Interviewer: The target is large ribosomal subunit protein eL27, from Protostomia: MGKIMRPNKVVLILSGKYAGRKAVIVKNNDDGTPDKQYGHALVAGIDRYPRKVTRRMGKKKLTKYSKIKPFLKVYNYNHLMPTRYTVEIPFDKSVVNKETWKDPAKRRKSRREVKAKFEERYKSKKNPWFFQKLRF

The starting nanobody, numbered sequentially along its chain, is: DVQLVESGGGVVQPGGSLRLSCVASGYSERINGYGWYRQAPGKEREKVAHILGGILIYYADSAKGRFTISRDESKNTVYLQMNSLRPEDTAAYYCRALDVEYQDDYWGQGTLVTVSS

Structure prediction before any mutation:
Amino acid sequence: MGKIMRPNKVVLILSGKYAGRKAVIVKNNDDGTPDKQYGHALVAGIDRYPRKVTRRMGKKKLTKYSKIKPFLKVYNYNHLMPTRYTVEIPFDKSVVNKETWKDPAKRRKSRREVKAKFEERYKSKKNPWFFQKLRF
Amino acid sequence: DVQLVESGGGVVQPGGSLRLSCVASGYSERINGYGWYRQAPGKEREKVAHILGGILIYYADSAKGRFTISRDESKNTVYLQMNSLRPEDTAAYYCRALDVEYQDDYWGQGTLVTVSS
């Protein structure tokens, strides 16, 4: 179990508001921190998935269909299911971290950064599995 | 090589209860969930319930409030507790083991449930 939870690992959310959603680990803490004495991770995930895009789409339609509603949240490892996938997205760590997530004023900026990076990645057609809803 | 064996089916009167069991044998690290499905004569197979990661549970509308899916990890067994049974629940019930990442899945051979007076 130990090294499965690491940055860039794609996980499935198992509980709470975002149950069933895919997310990527931004920062993990295997041994806990002073405020959380268990394994936990900050994840960046997809709440609302983008629509399917085609090569013939104009620029305006491509942008509209590529819109993603992200979320940022800290989870206990017990509420995350690791997958075989990784997605390497270079988030600005000064903007996307646990401390900025806790502050409501900074949270809007953090969410904006995650949204921009996810949409850029989706438009490049990389990591298609991550950007699709689970079918089960 | 994962094999699934269902048991616990039978004949029961309306309003009765049955507990289905599905024992998984063999090993696959990729199995991350289980489901129960059913097929009535002349109908397509339909999902009844699933449990993913041991925590994320789904019930079809027809099962909600009457059926409970659960898992005993120590026995590698998944259960479907069926209460307040109705004639419409008559079907063959199938256990499914899931690997949602690869879309590989495994099916049991089924256990028959008949609800009639």
């Amino acid at each position: 179990m130990g090294k499965i939870m690491r940055p860039n690992k794609v996980v499935l959310i198992l509980s709470g508001k975002y149950a069933g959603r895919k997310a990527v680990i931004v920062k993990n803490n295997d041994d806990g921190t002073p405020d959380k004495q268990y394994g936990h991770a900050l994840v960046a995930g997809i709440d609302r998935y983008p629509r399917k895009v085609t090569r013939r789409m104009g620029k305006k339609k491509l942008t509209k269909y590529s819109k993603i509603k992200p979320f940022l949240k800290v989870y206990n490892y017990n509420h995350l299911m690791p997958t075989r996938y990784t997605v390497e997205i270079p988030f600005d760590k000064s903007v996307v971290n646990k401390e900025t997530w806790k502050d409501p004023a900074k949270r809007r900026k953090s969410r904006r950064e995650v949204k921009a990076k996810f949409e850029e990645r989706y438009k490049s057609k990389k990591n298609p599995w991550f950007f699709q809803k689970l079918r089960f | 090589d994962v094999q699934l064996v269902e048991s616990g089916g039978g004949v029961v009167q309306p309003g009765g209860s049955l507990r289905l069991s599905c024992v998984a044998s063999g090993y696959s690290e990729r199995i991350n969930g289980y489901g129960w499905y059913r097929q009535a004569p002349g109908k397509e197979r339909e999902k009844v319930a699933h449990i993913l990661g041991g925590i994320l549970i789904y019930y079809a509308d027809s099962a909600k409030g009457r059926f409970t899916i659960s898992r005993d990890e120590s026995k590698n067994t998944v259960y479907l507790q069926m209460n307040s049974l109705r004639p419409e629940d008559t079907a063959a019930y199938y256990c499914r083991a899931l690997d949602v990442e690869y879309q590989d899945d495994y099916w049991g051979q089924g256990t028959l449930v008949t609800v009639s007076s």

Designer: All structures and binding effects discussed here are inferred by computation, not measured.

Interviewer: What does L56I+Y102T do to the binder?

Designer: Predicted affinity falls. In the starting template, CDR2 residue L56 grazes the target's I13, L14, A19 and G20, while Y102 in CDR3 packs against the target's R84 and hydrogen-bonds to it. The variant has no reliable pose, and this pair alone cannot show which swap is responsible.

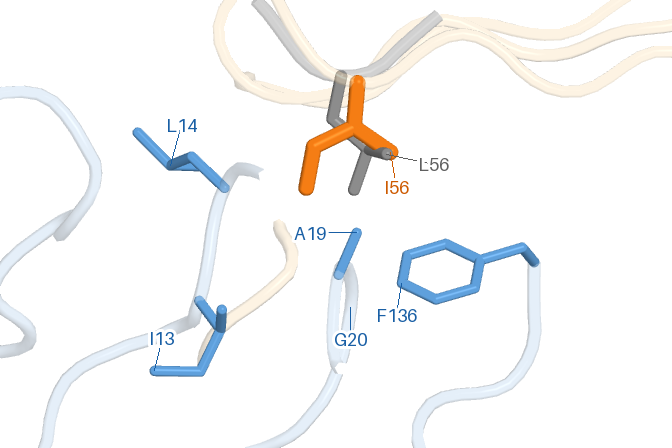
L56I is shown by target I13, L14, A19 and G20, with the old side chain gray, the new one orange and target residues blue. Each close-up shows one of several predicted models, with close polar atoms joined by dashes; only those that persist from model to model count as bonds in the text.

Interviewer: And L56Y?

Designer: It lowers predicted affinity. Tyrosine puts a larger, aromatic side chain where leucine only brushes the target. No dependable pose emerges on this template, so the contacts offer no explanation.

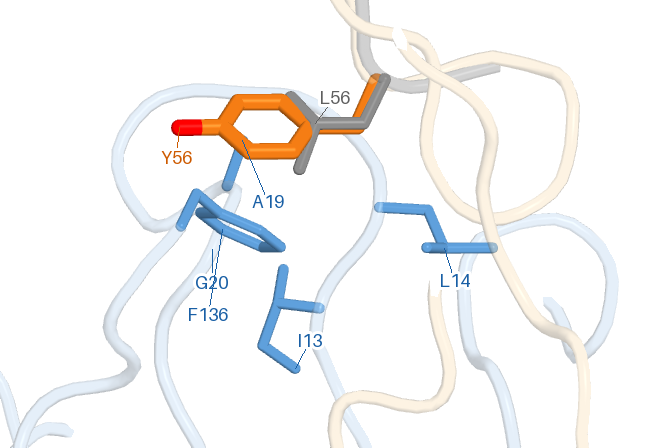
L56Y is shown with target I13, L14, A19, G20 and F136.

Interviewer: What about Y102R?

Designer: Predicted affinity stays about level, so the template stands. Arginine still packs on the target's R84, but trades the hydrogen bond for two positive charges close together. Elsewhere, binder R96 gains a hydrogen bond to the backbone of target F136, binder E101 gains a backbone hydrogen bond to target W129, and binder L52 leaves target M81. These gains and losses may cancel.

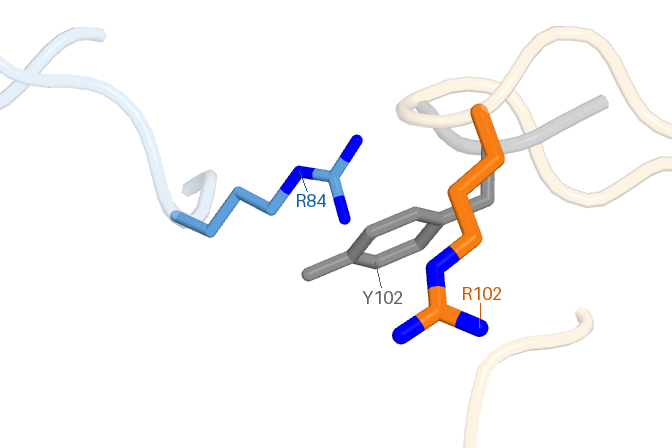
Y102R is shown beside target R84.

Interviewer: How does L56E fare?

Designer: Predicted affinity drops, and the binder cannot be placed with confidence. The target patch that leucine skims, I13, L14, A19 and G20, is nonpolar. A carboxylate could be costly to strip of water there, though no pose backs that inference.

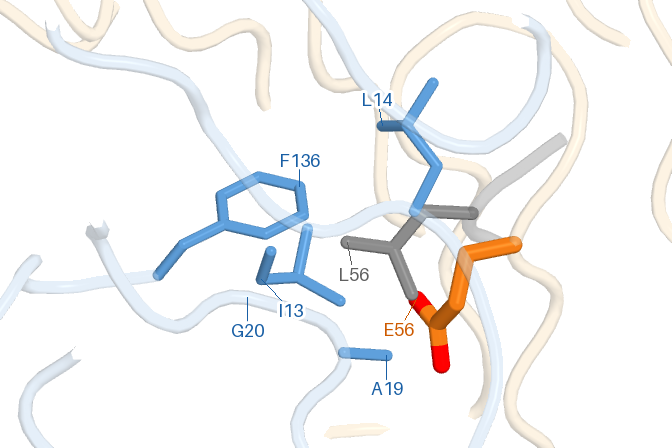
L56E is shown near target I13, L14, A19 and G20.

Interviewer: What happens with I55P in CDR2?

Designer: The prediction is for lower affinity. Isoleucine packs against the target's L14, whereas the proline variant has no trustworthy pose. Proline has less reach and restricts the backbone, so it may disturb both that contact and the loop.

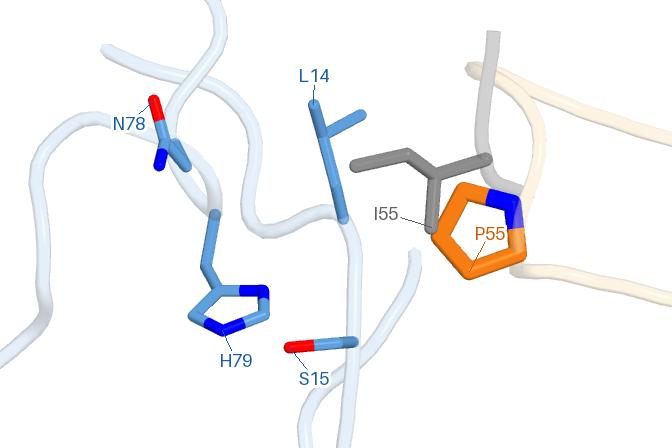
I55P is shown with target L14, S15, N78 and H79.

Interviewer: And H50W, also in CDR2?

Designer: There is little change in predicted affinity. Tryptophan packs on the target's F136 just as histidine does. Binder L52 picks up target L14, and binder E101 adds a salt bridge to target K3 and a backbone hydrogen bond to W129. The larger ring seems to fit, but the extra contacts bring no clear benefit, and H50 stays.

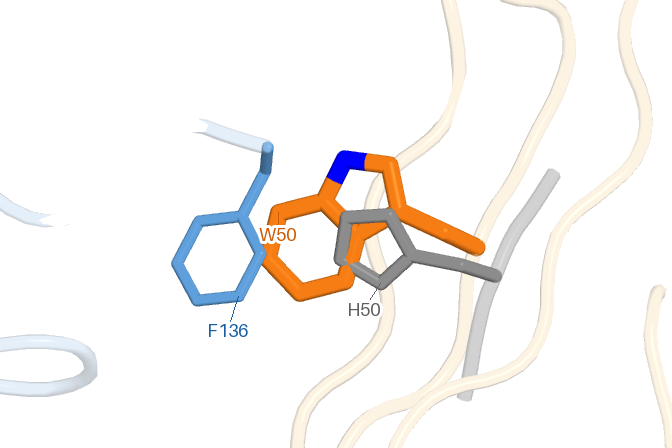
H50W is shown beside target F136.

Interviewer: What does Y102W give?

Designer: A fall in predicted affinity. Tyrosine both packs and hydrogen-bonds at the target's R84, and with tryptophan the pose becomes uncertain. Since arginine is tolerated here without that bond, the broad double ring may be the difficulty.

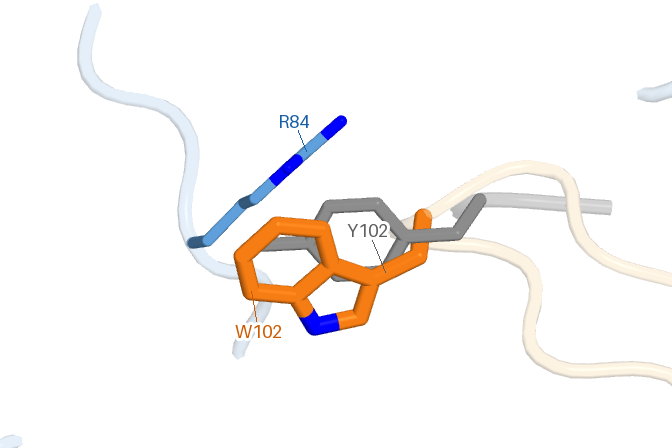
Y102W is shown next to target R84.

Interviewer: How about L52H?

Designer: Predicted affinity goes down. This CDR2 leucine sits against the target's L12, M81 and F136, all hydrophobic. No convincing pose is found with histidine, whose polar ring plausibly suits those surroundings poorly.

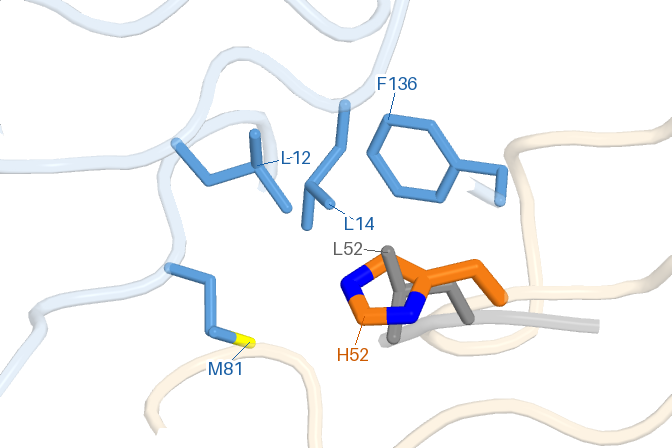
L52H is shown among target L12, L14, M81 and F136.

Interviewer: And L56I by itself?

Designer: That lowers predicted affinity too, so it needs no help from Y102T to do harm. Leucine's light contact gives way to an unresolved pose. Isoleucine is just as hydrophobic but branches nearer the backbone, which suggests that shape matters here.

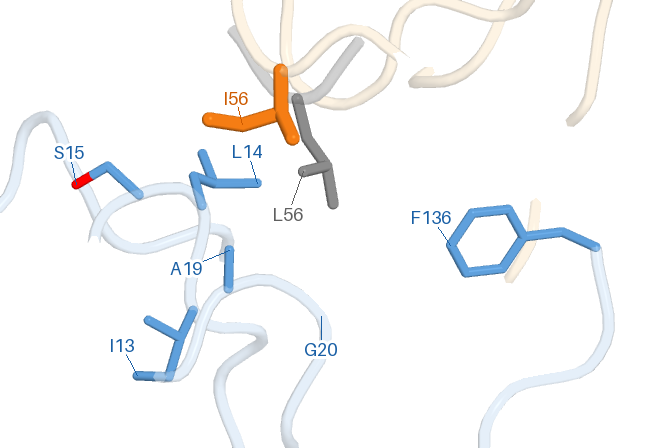
L56I is laid onto the earlier design's pose, near target I13, L14, A19 and G20.

Interviewer: What comes of G53A in CDR2?

Designer: Predicted affinity holds roughly steady. Glycine only skirts the target's L14 and M81, while alanine's methyl packs on L14. Binder V100 gains target L134, but binder L52 loses M81. It looks like an even exchange, and the template keeps glycine.

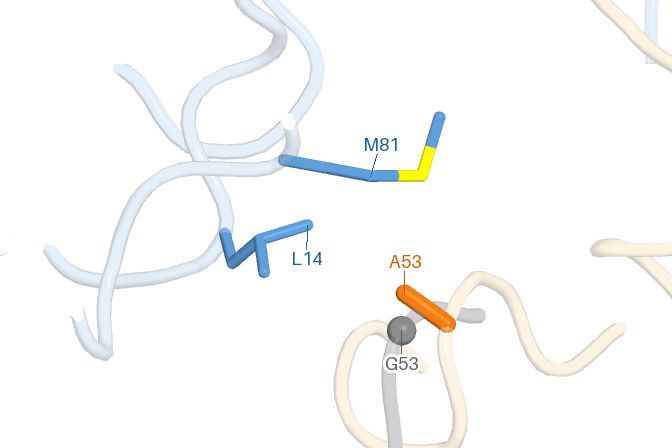
G53A is shown with target L14 and M81.

Interviewer: And G33A in CDR1?

Designer: Predicted affinity rises sharply, and this variant becomes the template. Glycine has no steady contact with the target, but alanine packs on its F136. The methyl may fill a small gap beside that ring, and may also steady the loop by limiting backbone freedom. Binder L52 shifts from target M81 to L14, and binder V100 gains L134. The improvement comes even though binder E101 loses its packing and salt bridge with target R84.

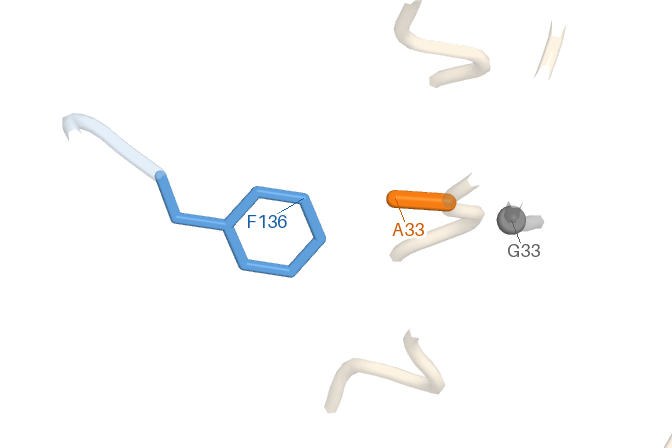
G33A is shown beside target F136.

Interviewer: What does N32F do next door?

Designer: It brings a steep fall in predicted affinity. Asparagine packs on the target's M81, and phenylalanine leaves no credible pose. A ring might seem a natural partner for methionine, but there may be too little room for one.

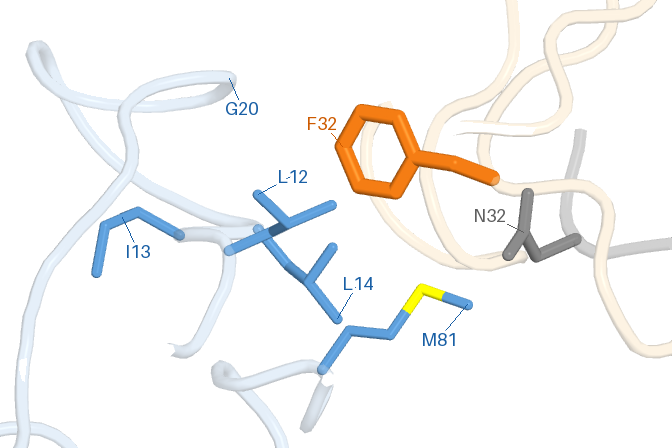
N32F is shown with target L12, L14 and M81.

Interviewer: How does I55V compare with the template?

Designer: Its predicted affinity is lower. Valine still packs on the target's L14, but binder L52 loses its own contact with that residue. As with proline, a shorter side chain seems to serve this hydrophobic spot less well.

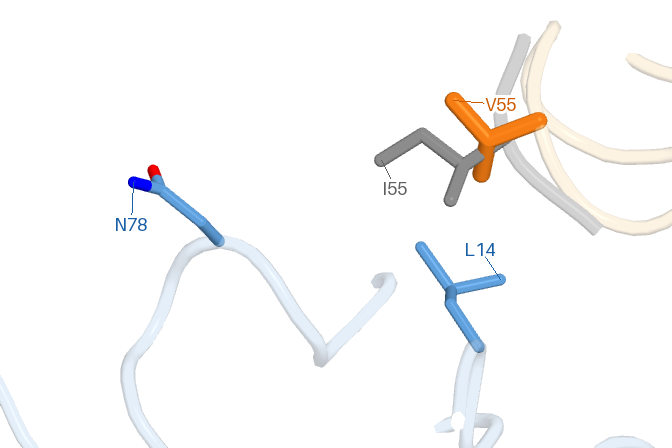
I55V is shown with target L14 and N78.

Interviewer: And L56Y, now with A33 in place?

Designer: This time predicted affinity rises, and the variant becomes the template. Here leucine packs on the target's L14 and A19. Tyrosine keeps both and extends to G20, although binder A33 loses contact with F136. A flat ring can lie close to such small residues. Because the same swap is unfavorable on the starting design, I infer that G33A settles the binder in a position where tyrosine is useful.

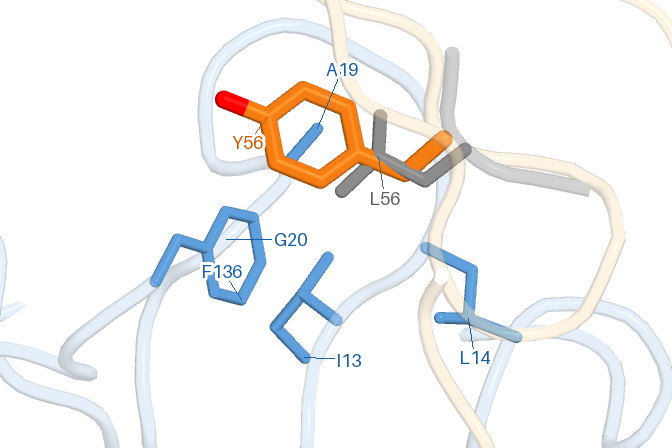
L56Y is shown by target L14, A19 and G20.

Interviewer: What about L52I+L98R?

Designer: Predicted affinity climbs, and both swaps join the template. Binder residue 52 goes from packing on the target's L14 and F136 to F136 alone. In CDR3, R98 packs on F136 as leucine does, something arginine's long side chain is well able to do. Binder A33 and R96 gain packing on F136, and framework K47 hydrogen-bonds to its backbone, while binder Y102 leaves target R84. A closer fit around F136 may explain the rise, but neither swap can be credited alone.

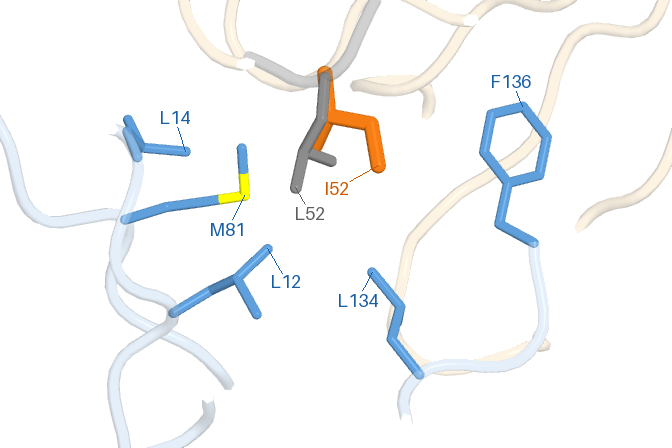
L52I is shown with target L12, L14, M81, L134 and F136.

Interviewer: What is the result of N32Y?

Designer: Predicted affinity plunges. Asparagine's contact with the target's M81 gives way to a pose too uncertain to interpret. Tyrosine fares as phenylalanine does despite its hydroxyl, which points to ring bulk as the likely problem.

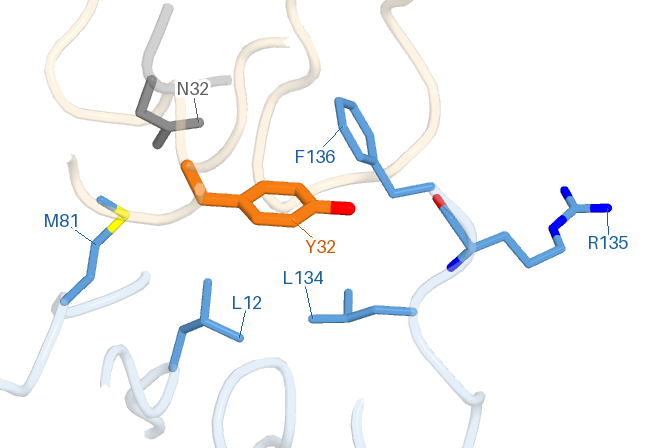
N32Y is shown with target L12, M81, L134 and F136.

Interviewer: And Y102L+Q103E in CDR3?

Designer: Predicted affinity is about unchanged, so neither swap is kept. In this template, Y102 packs on the target's W129, L134 and R135 and hydrogen-bonds to the R135 backbone, while Q103 packs and hydrogen-bonds at R84. In the variant, L102 takes over the packing on R84. E103 forms no salt bridge with it and merely grazes target W129 and Q132. Binder E101 adds a backbone hydrogen bond to target Y85. The loop appears to find a comparable arrangement.

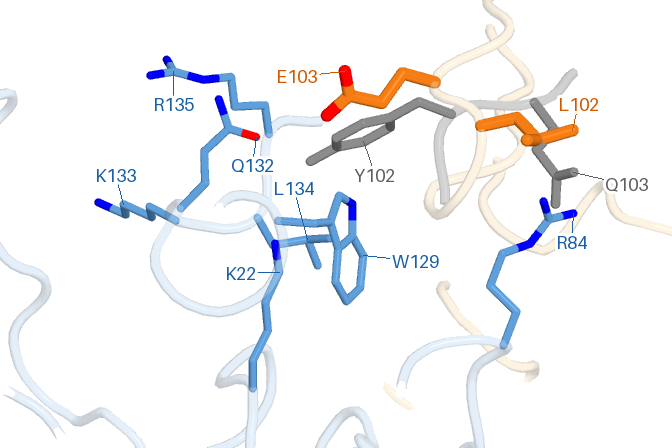
Y102L+Q103E is shown with target R84, W129, Q132, L134 and R135.

Interviewer: What does A33F do?

Designer: Predicted affinity falls a long way. Phenylalanine still packs on the target's F136, but binder R96 and R98 both lose that contact. Binder V100 moves from target L134 to F136, and binder I52 gains M81. The ring seems to crowd its neighbors out of a space that a methyl fills well.

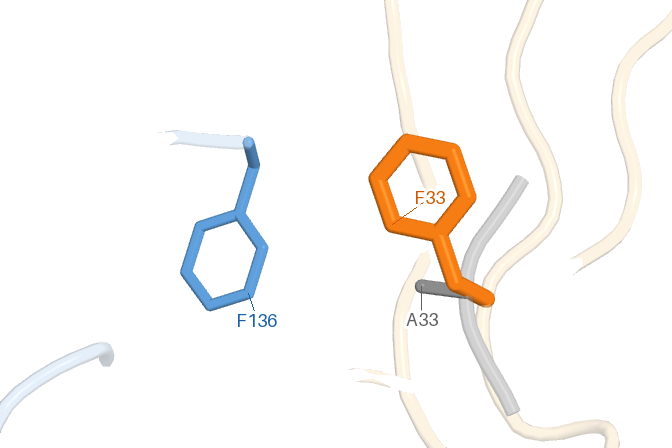
A33F is shown next to target F136.

Interviewer: Which design comes out best overall?

Designer: The template carrying G33A+L52I+L56Y+L98R, with a confidently modelled interface and predicted affinity far above the start: DVQLVESGGGVVQPGGSLRLSCVASGYSERINAYGWYRQAPGKEREKVAHIIGGIYIYYADSAKGRFTISRDESKNTVYLQMNSLRPEDTAAYYCRARDVEYQDDYWGQGTLVTVSS

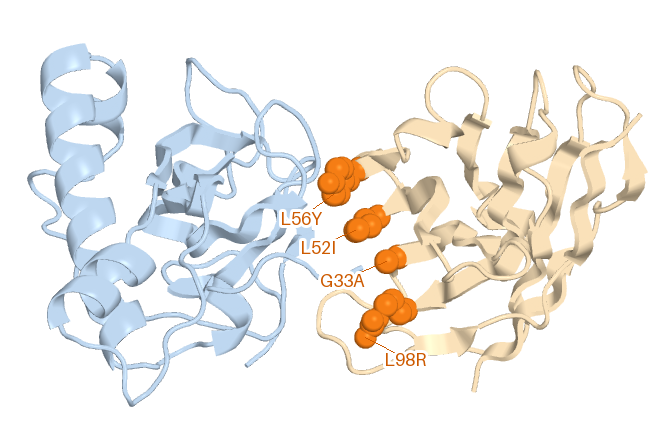
The final complex is shown with the target pale blue, the binder pale orange and side chains that differ from the start as orange spheres.

Interviewer: So what does this target want from a binder?

Designer: The predictions favor a close fit around the target's F136. Binder A33, H50, I52, R96 and R98 pack on it, and K47 hydrogen-bonds to its backbone. Position 33 does best with alanine, rather than glycine or a large ring. Position 50 accepts histidine or tryptophan, and 52 seems to need a hydrophobic side chain, with isoleucine favored in combination with R98.

At the target's L14, A19 and G20, the models prefer the full length of binder I55 and, once A33 is present, tyrosine at 56. Against target M81, they prefer the compact N32.

In CDR3, V100 packs on target M81 and L134, and E101 makes salt bridges to target K3 and R84, though neither position is varied here. Y102 lies against target W129, L134 and R135 and Q103 meets R84, but these two appear more adaptable.

The predictions argue against aromatic bulk at binder positions 32 and 33, histidine at 52, and proline or valine at 55. On the starting design, they also disfavor isoleucine or glutamate at 56 and tryptophan at 102. Such verdicts can depend on the template, as L56Y shows.